# Mutating a nanobody against YjbR from Intrasporangiaceae

The starting design is a 117-residue nanobody (VHH) that lies across helix and strand residues near the N-terminus of its target, a YjbR protein from Intrasporangiaceae. All structures and effects described here are computed, from predicted complexes assessed at the interface, rather than measured.

Target sequence: MAALDDLLPLGTGLERSYPVYVRGRLKFRVKQIVYVAFSLDEAVMGFAFPKEERTALVASEPHKFHMPSSSDLRFNWVHADLAALEPTEARELVVDAWRMVVPKKVSRAYDLAHPNGPG

Starting design: QVQLQESGGGLVQPGGSLRLSCAASGSTSSINVMGWYRQAPGKQRELVAAILITGRIVYADSVKGRFTISRDNAKNTVYLQMNSLKPEDTAVYYCTATTETSRGAYWGQGTQVTVSS

Folding the sequences together gives this model.
């Protein structure tokens, strides 16, 4: 089962990424763009994900993934229950979300340095 | 605005120790993450350690067990105790801080750490 502490090294260490608390909720940001956000109880991770693929993801694994609130439906965003994820799976979701918010040159440099993913 | 001033770098033999300090000034009550990054010549900047306002601590795998991050709240200062130093630890070490409203991290000027046999 995944938890915040399995992901914090990525949110802190990925190129241009930094963690920050906003009104008590931990977020991972590049500049001002939030690509991962945790609920106050840290049980739910919101993360950047293509909205065109989001409904299929939720339908395929409804015990892991959930639609965001109605006000967030316009964004490339989806929710996961961290306890339903394996740590390796959760780390890949964080890296994929980060890829959406950095230039391709930056994400390709990461991929070359990590051919087997974040671990 | 936050200003960061590093100190404590220097030249040390392998197996030695150094203690880096970073004093924060300005709008320090708004800081919620402080950390250390390093950059060796020809390499990308990398995370070393970070400490969150909640007390959570992060270390890079390469320094776990050898380096310790801590914070003195009364002095608005973060420390990096570096033990069992290796030539691979040679780099410029940068202190960082983030606030809720920043567009990224604030960075210090950097302090050189050189570990040579």

Numbering is sequential along each chain and follows no antibody scheme. The binder's CDR1 and CDR3 meet the target strand running from Y18 to V22, and CDR3 also reaches target R29 and Q32. CDR2 covers target L8, P9, Y21 and L26, with its R56 forming salt bridges to target D5 and E42. Framework residues Y37 and L47 meet target T12. Each mutant is made from, and compared with, the best design so far, called the working design.

## 1. A105P

A105, in the binder's CDR3, has no lasting contact with the target. Once A105P is made, the binder is predicted to grip more tightly than the starting design. The proline rests against target Y18, and binder T98 gains contact with target V20. Proline rings often sit well on aromatic rings, and this one may also steady the loop. The mutant becomes the working design.

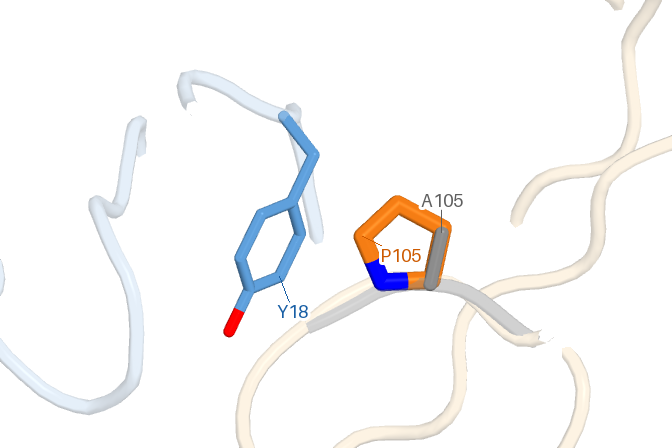
A105P beside target Y18, with the old side chain in gray, the new one in orange and target residues in blue. Here and below, any dashes link polar atoms that lie close in one sampled model; the text follows the consensus of the predictions, so the two can differ.

## 2. T98L and R103E

In CDR3, T98 lies against target Y18 and V20, and R103 against target Q32. If both mutations go ahead, the working design is expected to remain the far better binder. L98 keeps Y18 but loses V20, while E103 adds a hydrogen bond to Q32. Extra bulk or the reversed charge could be responsible, and this mutant cannot separate them. Neither is kept.

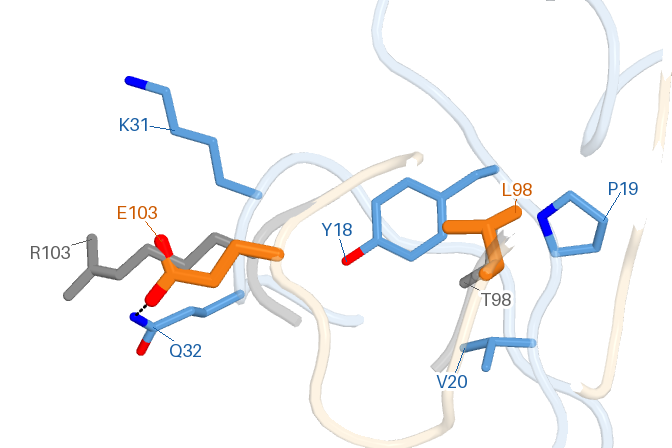
T98L and R103E with target Y18, P19, V20, K31 and Q32.

## 3. N32L

N32, in CDR1, touches target Y21 and hydrogen-bonds to its backbone. With N32L introduced, we expect looser binding. Leucine still touches Y21 but cannot form that side-chain bond. CDR3 contacts also rearrange, with new bonds to target Y18 and P19 but the loss of others, including T98 against target V20. The substitution may disturb how the loops meet the strand, and it is dropped.

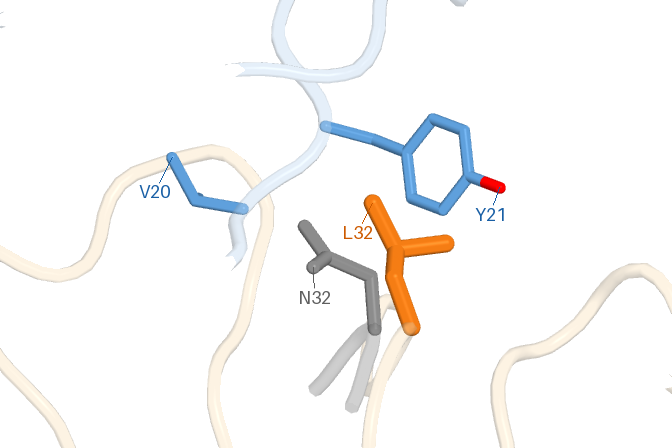
N32L with target V20 and Y21.

## 4. L52I

L52, in CDR2, sits among target L8, Y21 and L26. On this prediction, L52I would make binding much weaker. Isoleucine no longer reaches L26, binder I53 loses its contact with Y21, and binder T54 its hydrogen bond there. T98 also leaves target V20. Branching next to the backbone probably fits this hydrophobic patch poorly, so L52 stays.

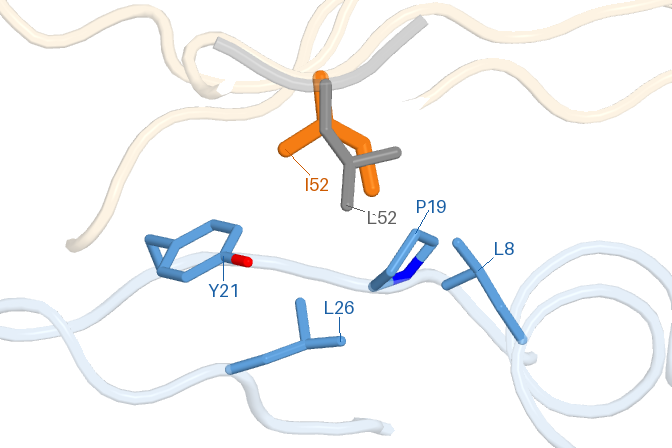
L52I with target L8, P19, Y21 and L26.

## 5. G104W and P105M

In CDR3, G104 only grazes target Y18 and K31, while P105 rests on Y18. Once both are replaced, the binder is predicted to hold the target more loosely. Tryptophan gains no real contact, and methionine still meets Y18. The contacts explain little, though losing either glycine or proline could reshape the loop. Both mutations are discarded.

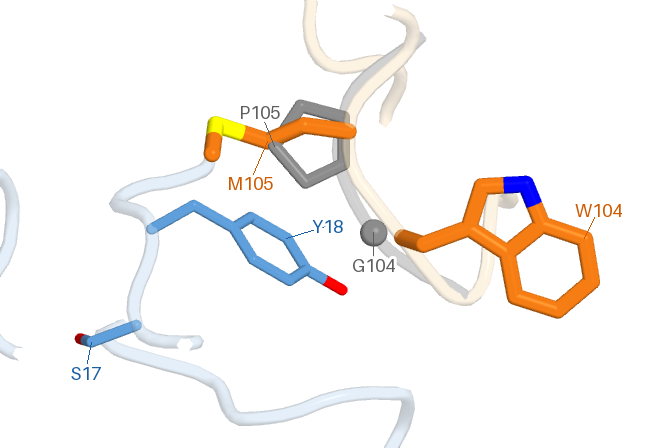
G104W and P105M with target S17 and Y18.

## 6. N32K and E100S

Binder N32 hydrogen-bonds to the backbone of target Y21, while E100, in CDR3, touches target V22 and bonds through its own backbone to target R29. If this pair goes ahead, the working design is predicted to be the better binder by a wide margin. K32 touches Y21 without the bond, and S100 loses both V22 and R29. Binder V33 gains target Y21, but T98 loses target V20. Either mutation could loosen the hold on the strand, and neither is retained.

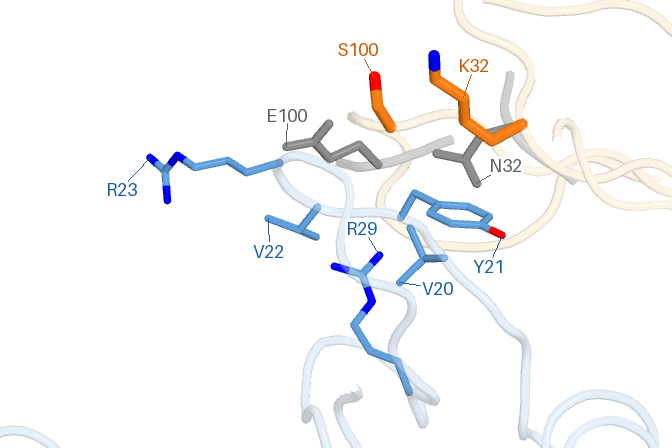
N32K and E100S with target V20, Y21, V22, R23 and R29.

## 7. V58D

V58, in CDR2, covers L8 and P9 of the target helix. If we introduce V58D, the model shows looser binding. Aspartate keeps both contacts and adds a hydrogen bond to target T12, while binder L47 loses target G13. The bond probably does not repay the cost of placing a charge against nonpolar residues. V58 is retained.

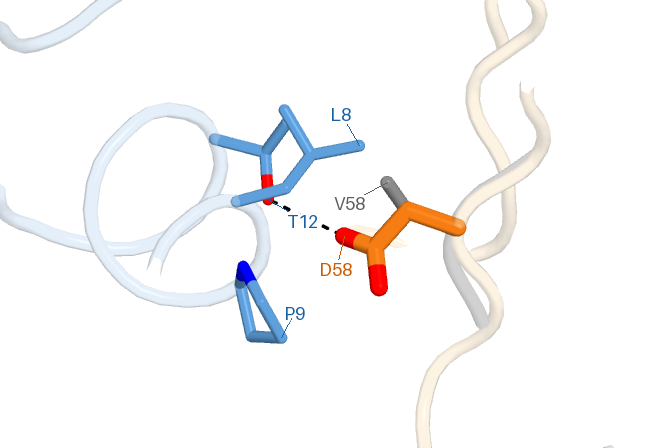
V58D with target L8, P9 and T12.

## 8. T54A and T99V

T54, in CDR2, touches and hydrogen-bonds to target Y21, and T99, in CDR3, only brushes target V20 and R29. On this prediction, the two mutations would leave binding about the same. Alanine gives up the bond and most of the contact, and V99 remains peripheral. The T54 bond therefore seems dispensable, unless valine compensates. The working design is unchanged.

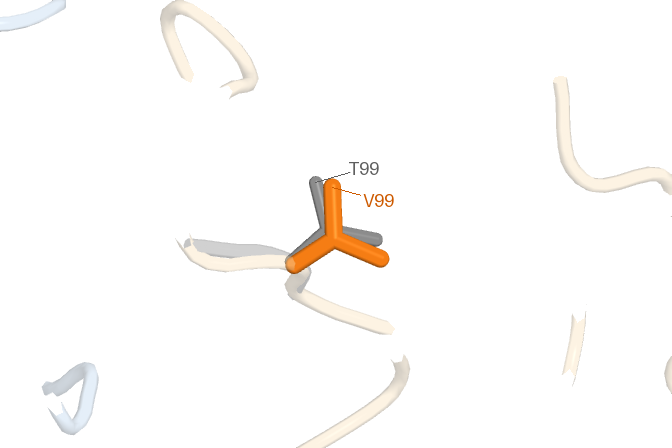
T99V, with no target residue close enough to be drawn.

## 9. T98L

Binder T98, which meets target Y18 and V20, is now replaced on its own. Once T98L is made, the binder is expected to grip more loosely. Leucine again loses V20, suggesting that it is the wrong size or shape to nest against the strand. The decline is smaller than in mutant 2, so R103E probably added to that loss. T98 stays.

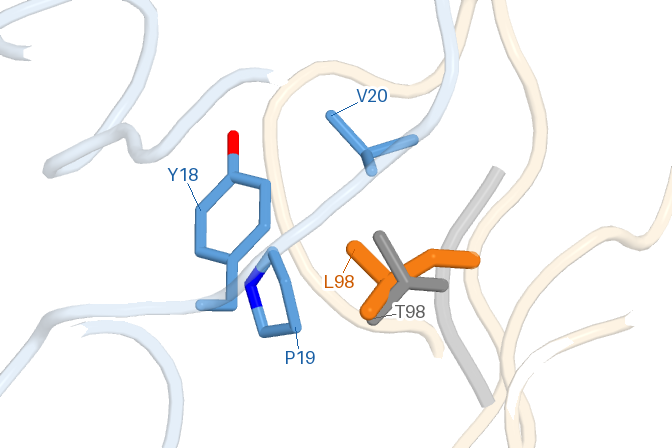
T98L with target Y18, P19 and V20.

## 10. L52S

Binder L52 bridges target L8, Y21 and L26. If L52S goes ahead, the working design is predicted to stay the better binder. Serine keeps only Y21, and neighboring I53 and T54 both lose that residue. Together with L52I, this suggests that leucine's shape seats CDR2, although the contacts do not explain why serine costs less than isoleucine. The mutation is dropped.

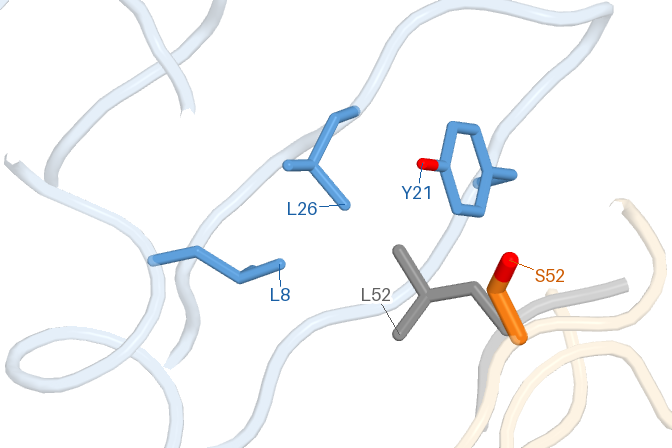
L52S with target L8, Y21 and L26.

## 11. S102N

S102, in CDR3, hydrogen-bonds through its backbone to target Y18 and R29. With S102N introduced, we expect roughly steady binding. The R29 bond remains, the Y18 bond goes, and binder R103 gains one to target Q32. A position that works through its backbone plausibly tolerates another small polar side chain. S102 is kept.

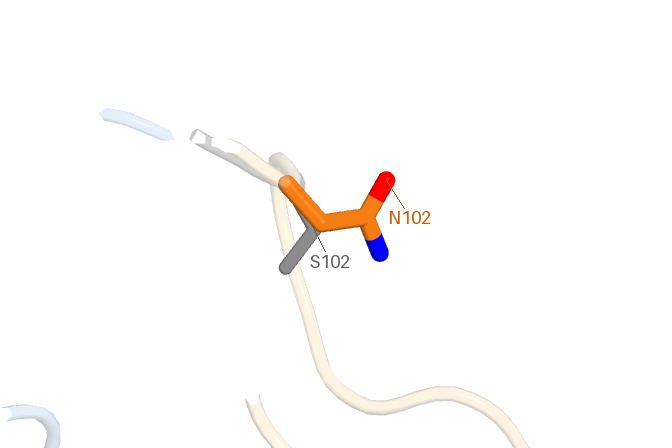
S102N, with no target residue close enough to be drawn.

## 12. T98F

Binder T98 lies against target Y18 and V20. On this prediction, T98F would weaken binding. Like leucine, phenylalanine keeps Y18 and loses V20. Binder N32 picks up V20, but P105 leaves Y18 and S102 loses its bond to target R29. A large side chain here probably crowds CDR3, and threonine is retained.

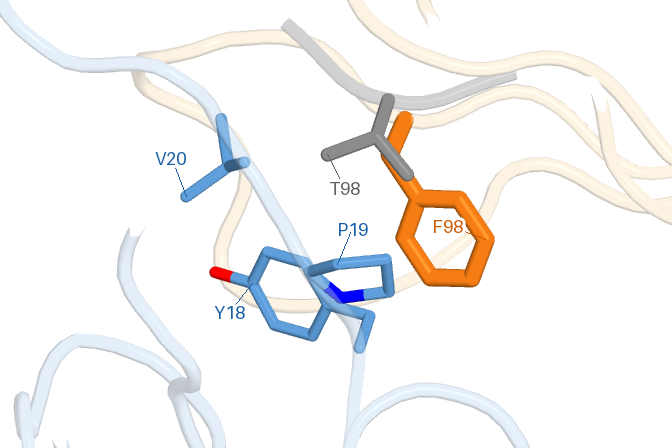
T98F with target Y18, P19 and V20.

## 13. N32G

Binder N32 contacts target Y21 and bonds to its backbone. Once N32G is made, the binder is predicted to grip the target more tightly. Glycine hardly reaches Y21, but binder V33 now meets it, and T98 bonds to the backbone of target P19 while keeping V20. The gain comes despite lost hydrogen bonds from binder T54, E100 and S102. Glycine's backbone freedom may let CDR1 settle against the strand. This mutant becomes the working design.

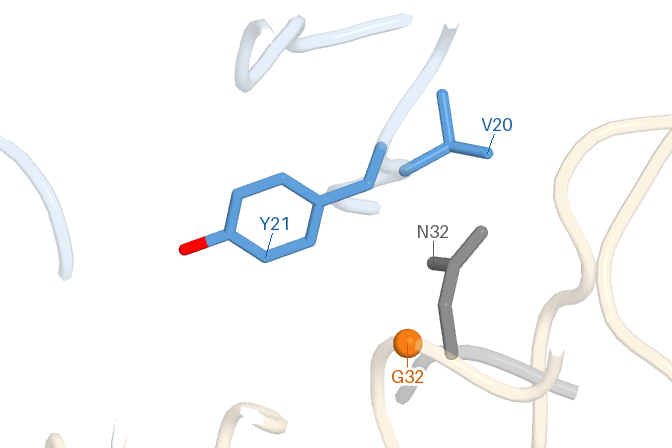
N32G with target V20 and Y21.

## 14. G32A

Binder G32 makes only glancing contact with target Y21. If G32A goes ahead, the working design is expected to be much the better binder. Alanine touches Y21, but binder V33 loses it and T98 loses target V20. Such a large cost for a methyl group suggests a backbone shape that favors glycine. G32 stays.

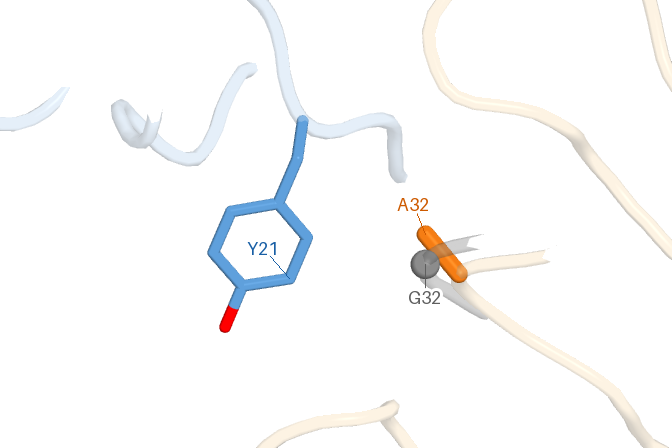
G32A with target Y21.

## 15. G104K

G104, in CDR3, now skims target Y18 and R29. If we introduce G104K, the model shows essentially steady binding. Lysine is equally peripheral, though binder L47 loses target G13. The position appears to have room for a long side chain, which hints that P105M or tryptophan's bulk accounts for mutant 5. The mutation is not adopted.

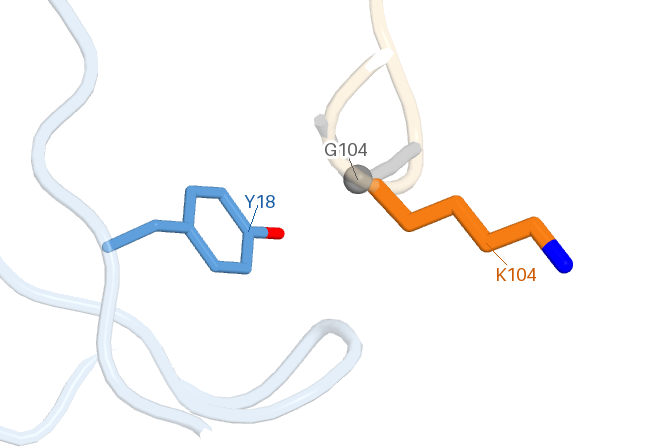
G104K with target Y18.

## 16. G32R

Binder G32 sits at the edge of target Y21. On this prediction, G32R would make binding weaker. Arginine contacts Y21, but binder T98 loses target V20, as it does with leucine, lysine or alanine at position 32. Arginine costs less than alanine, so size alone is not the explanation. Glycine is kept.

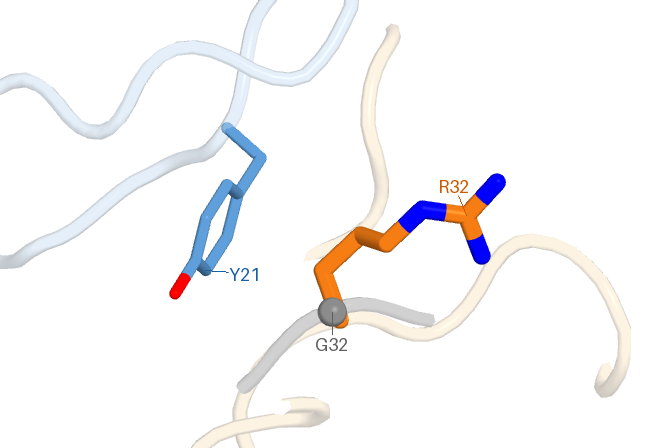
G32R with target Y21.

## 17. M34F and I57K

Neither M34, in CDR1, nor I57, in CDR2, has a persistent target contact. Once both mutations are made, the binder is predicted to grip more tightly. The new residues also stay off the target, and binder L52 loses target L26, so contacts do not explain the gain. An indirect effect on the loops is possible, but neither mutation can be credited alone. Both are carried forward.

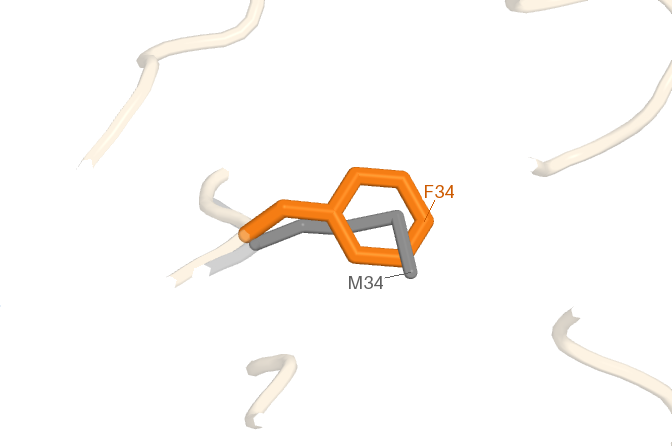
M34F, with no target residue close enough to be drawn.

## The final design

The best design carries N32G, M34F, I57K and A105P. It is predicted to bind far better than the starting design, and its modelled interface is confident.

Final design: QVQLQESGGGLVQPGGSLRLSCAASGSTSSIGVFGWYRQAPGKQRELVAAILITGRKVYADSVKGRFTISRDNAKNTVYLQMNSLKPEDTAVYYCTATTETSRGPYWGQGTQVTVSS

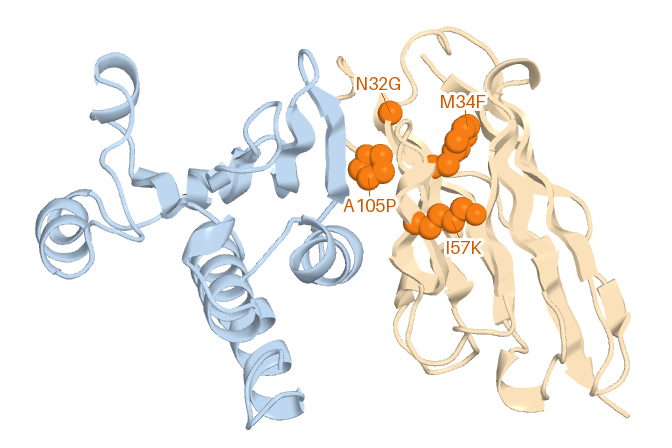
The final complex, with the target in pale blue, the binder in pale orange and side chains that differ from the start as orange spheres.

## What the target wants from a binder

Along the target's Y18 to V22 strand, the predictions favor a close fit: compact threonine at binder position 98, proline at 105 against Y18, and glycine at 32 with V33 beside P19 and Y21. Over target L8, P9 and Y21, they favor leucine at binder position 52 and a nonpolar residue such as valine at 58. The binder's R56 salt bridges and its Y37 and L47 contacts with target T12 persist, although these residues are never mutated. E100 and R103 also line the interface, but are tested only in pairs.

Binder positions 54, 99, 102 and 104 appear to tolerate some substitutions, and F34 with K57 is favored as a pair. The predictions argue against bulk at 98, isoleucine or serine at 52, aspartate at 58 and replacing glycine at 32. An added hydrogen bond does not by itself signal better predicted binding.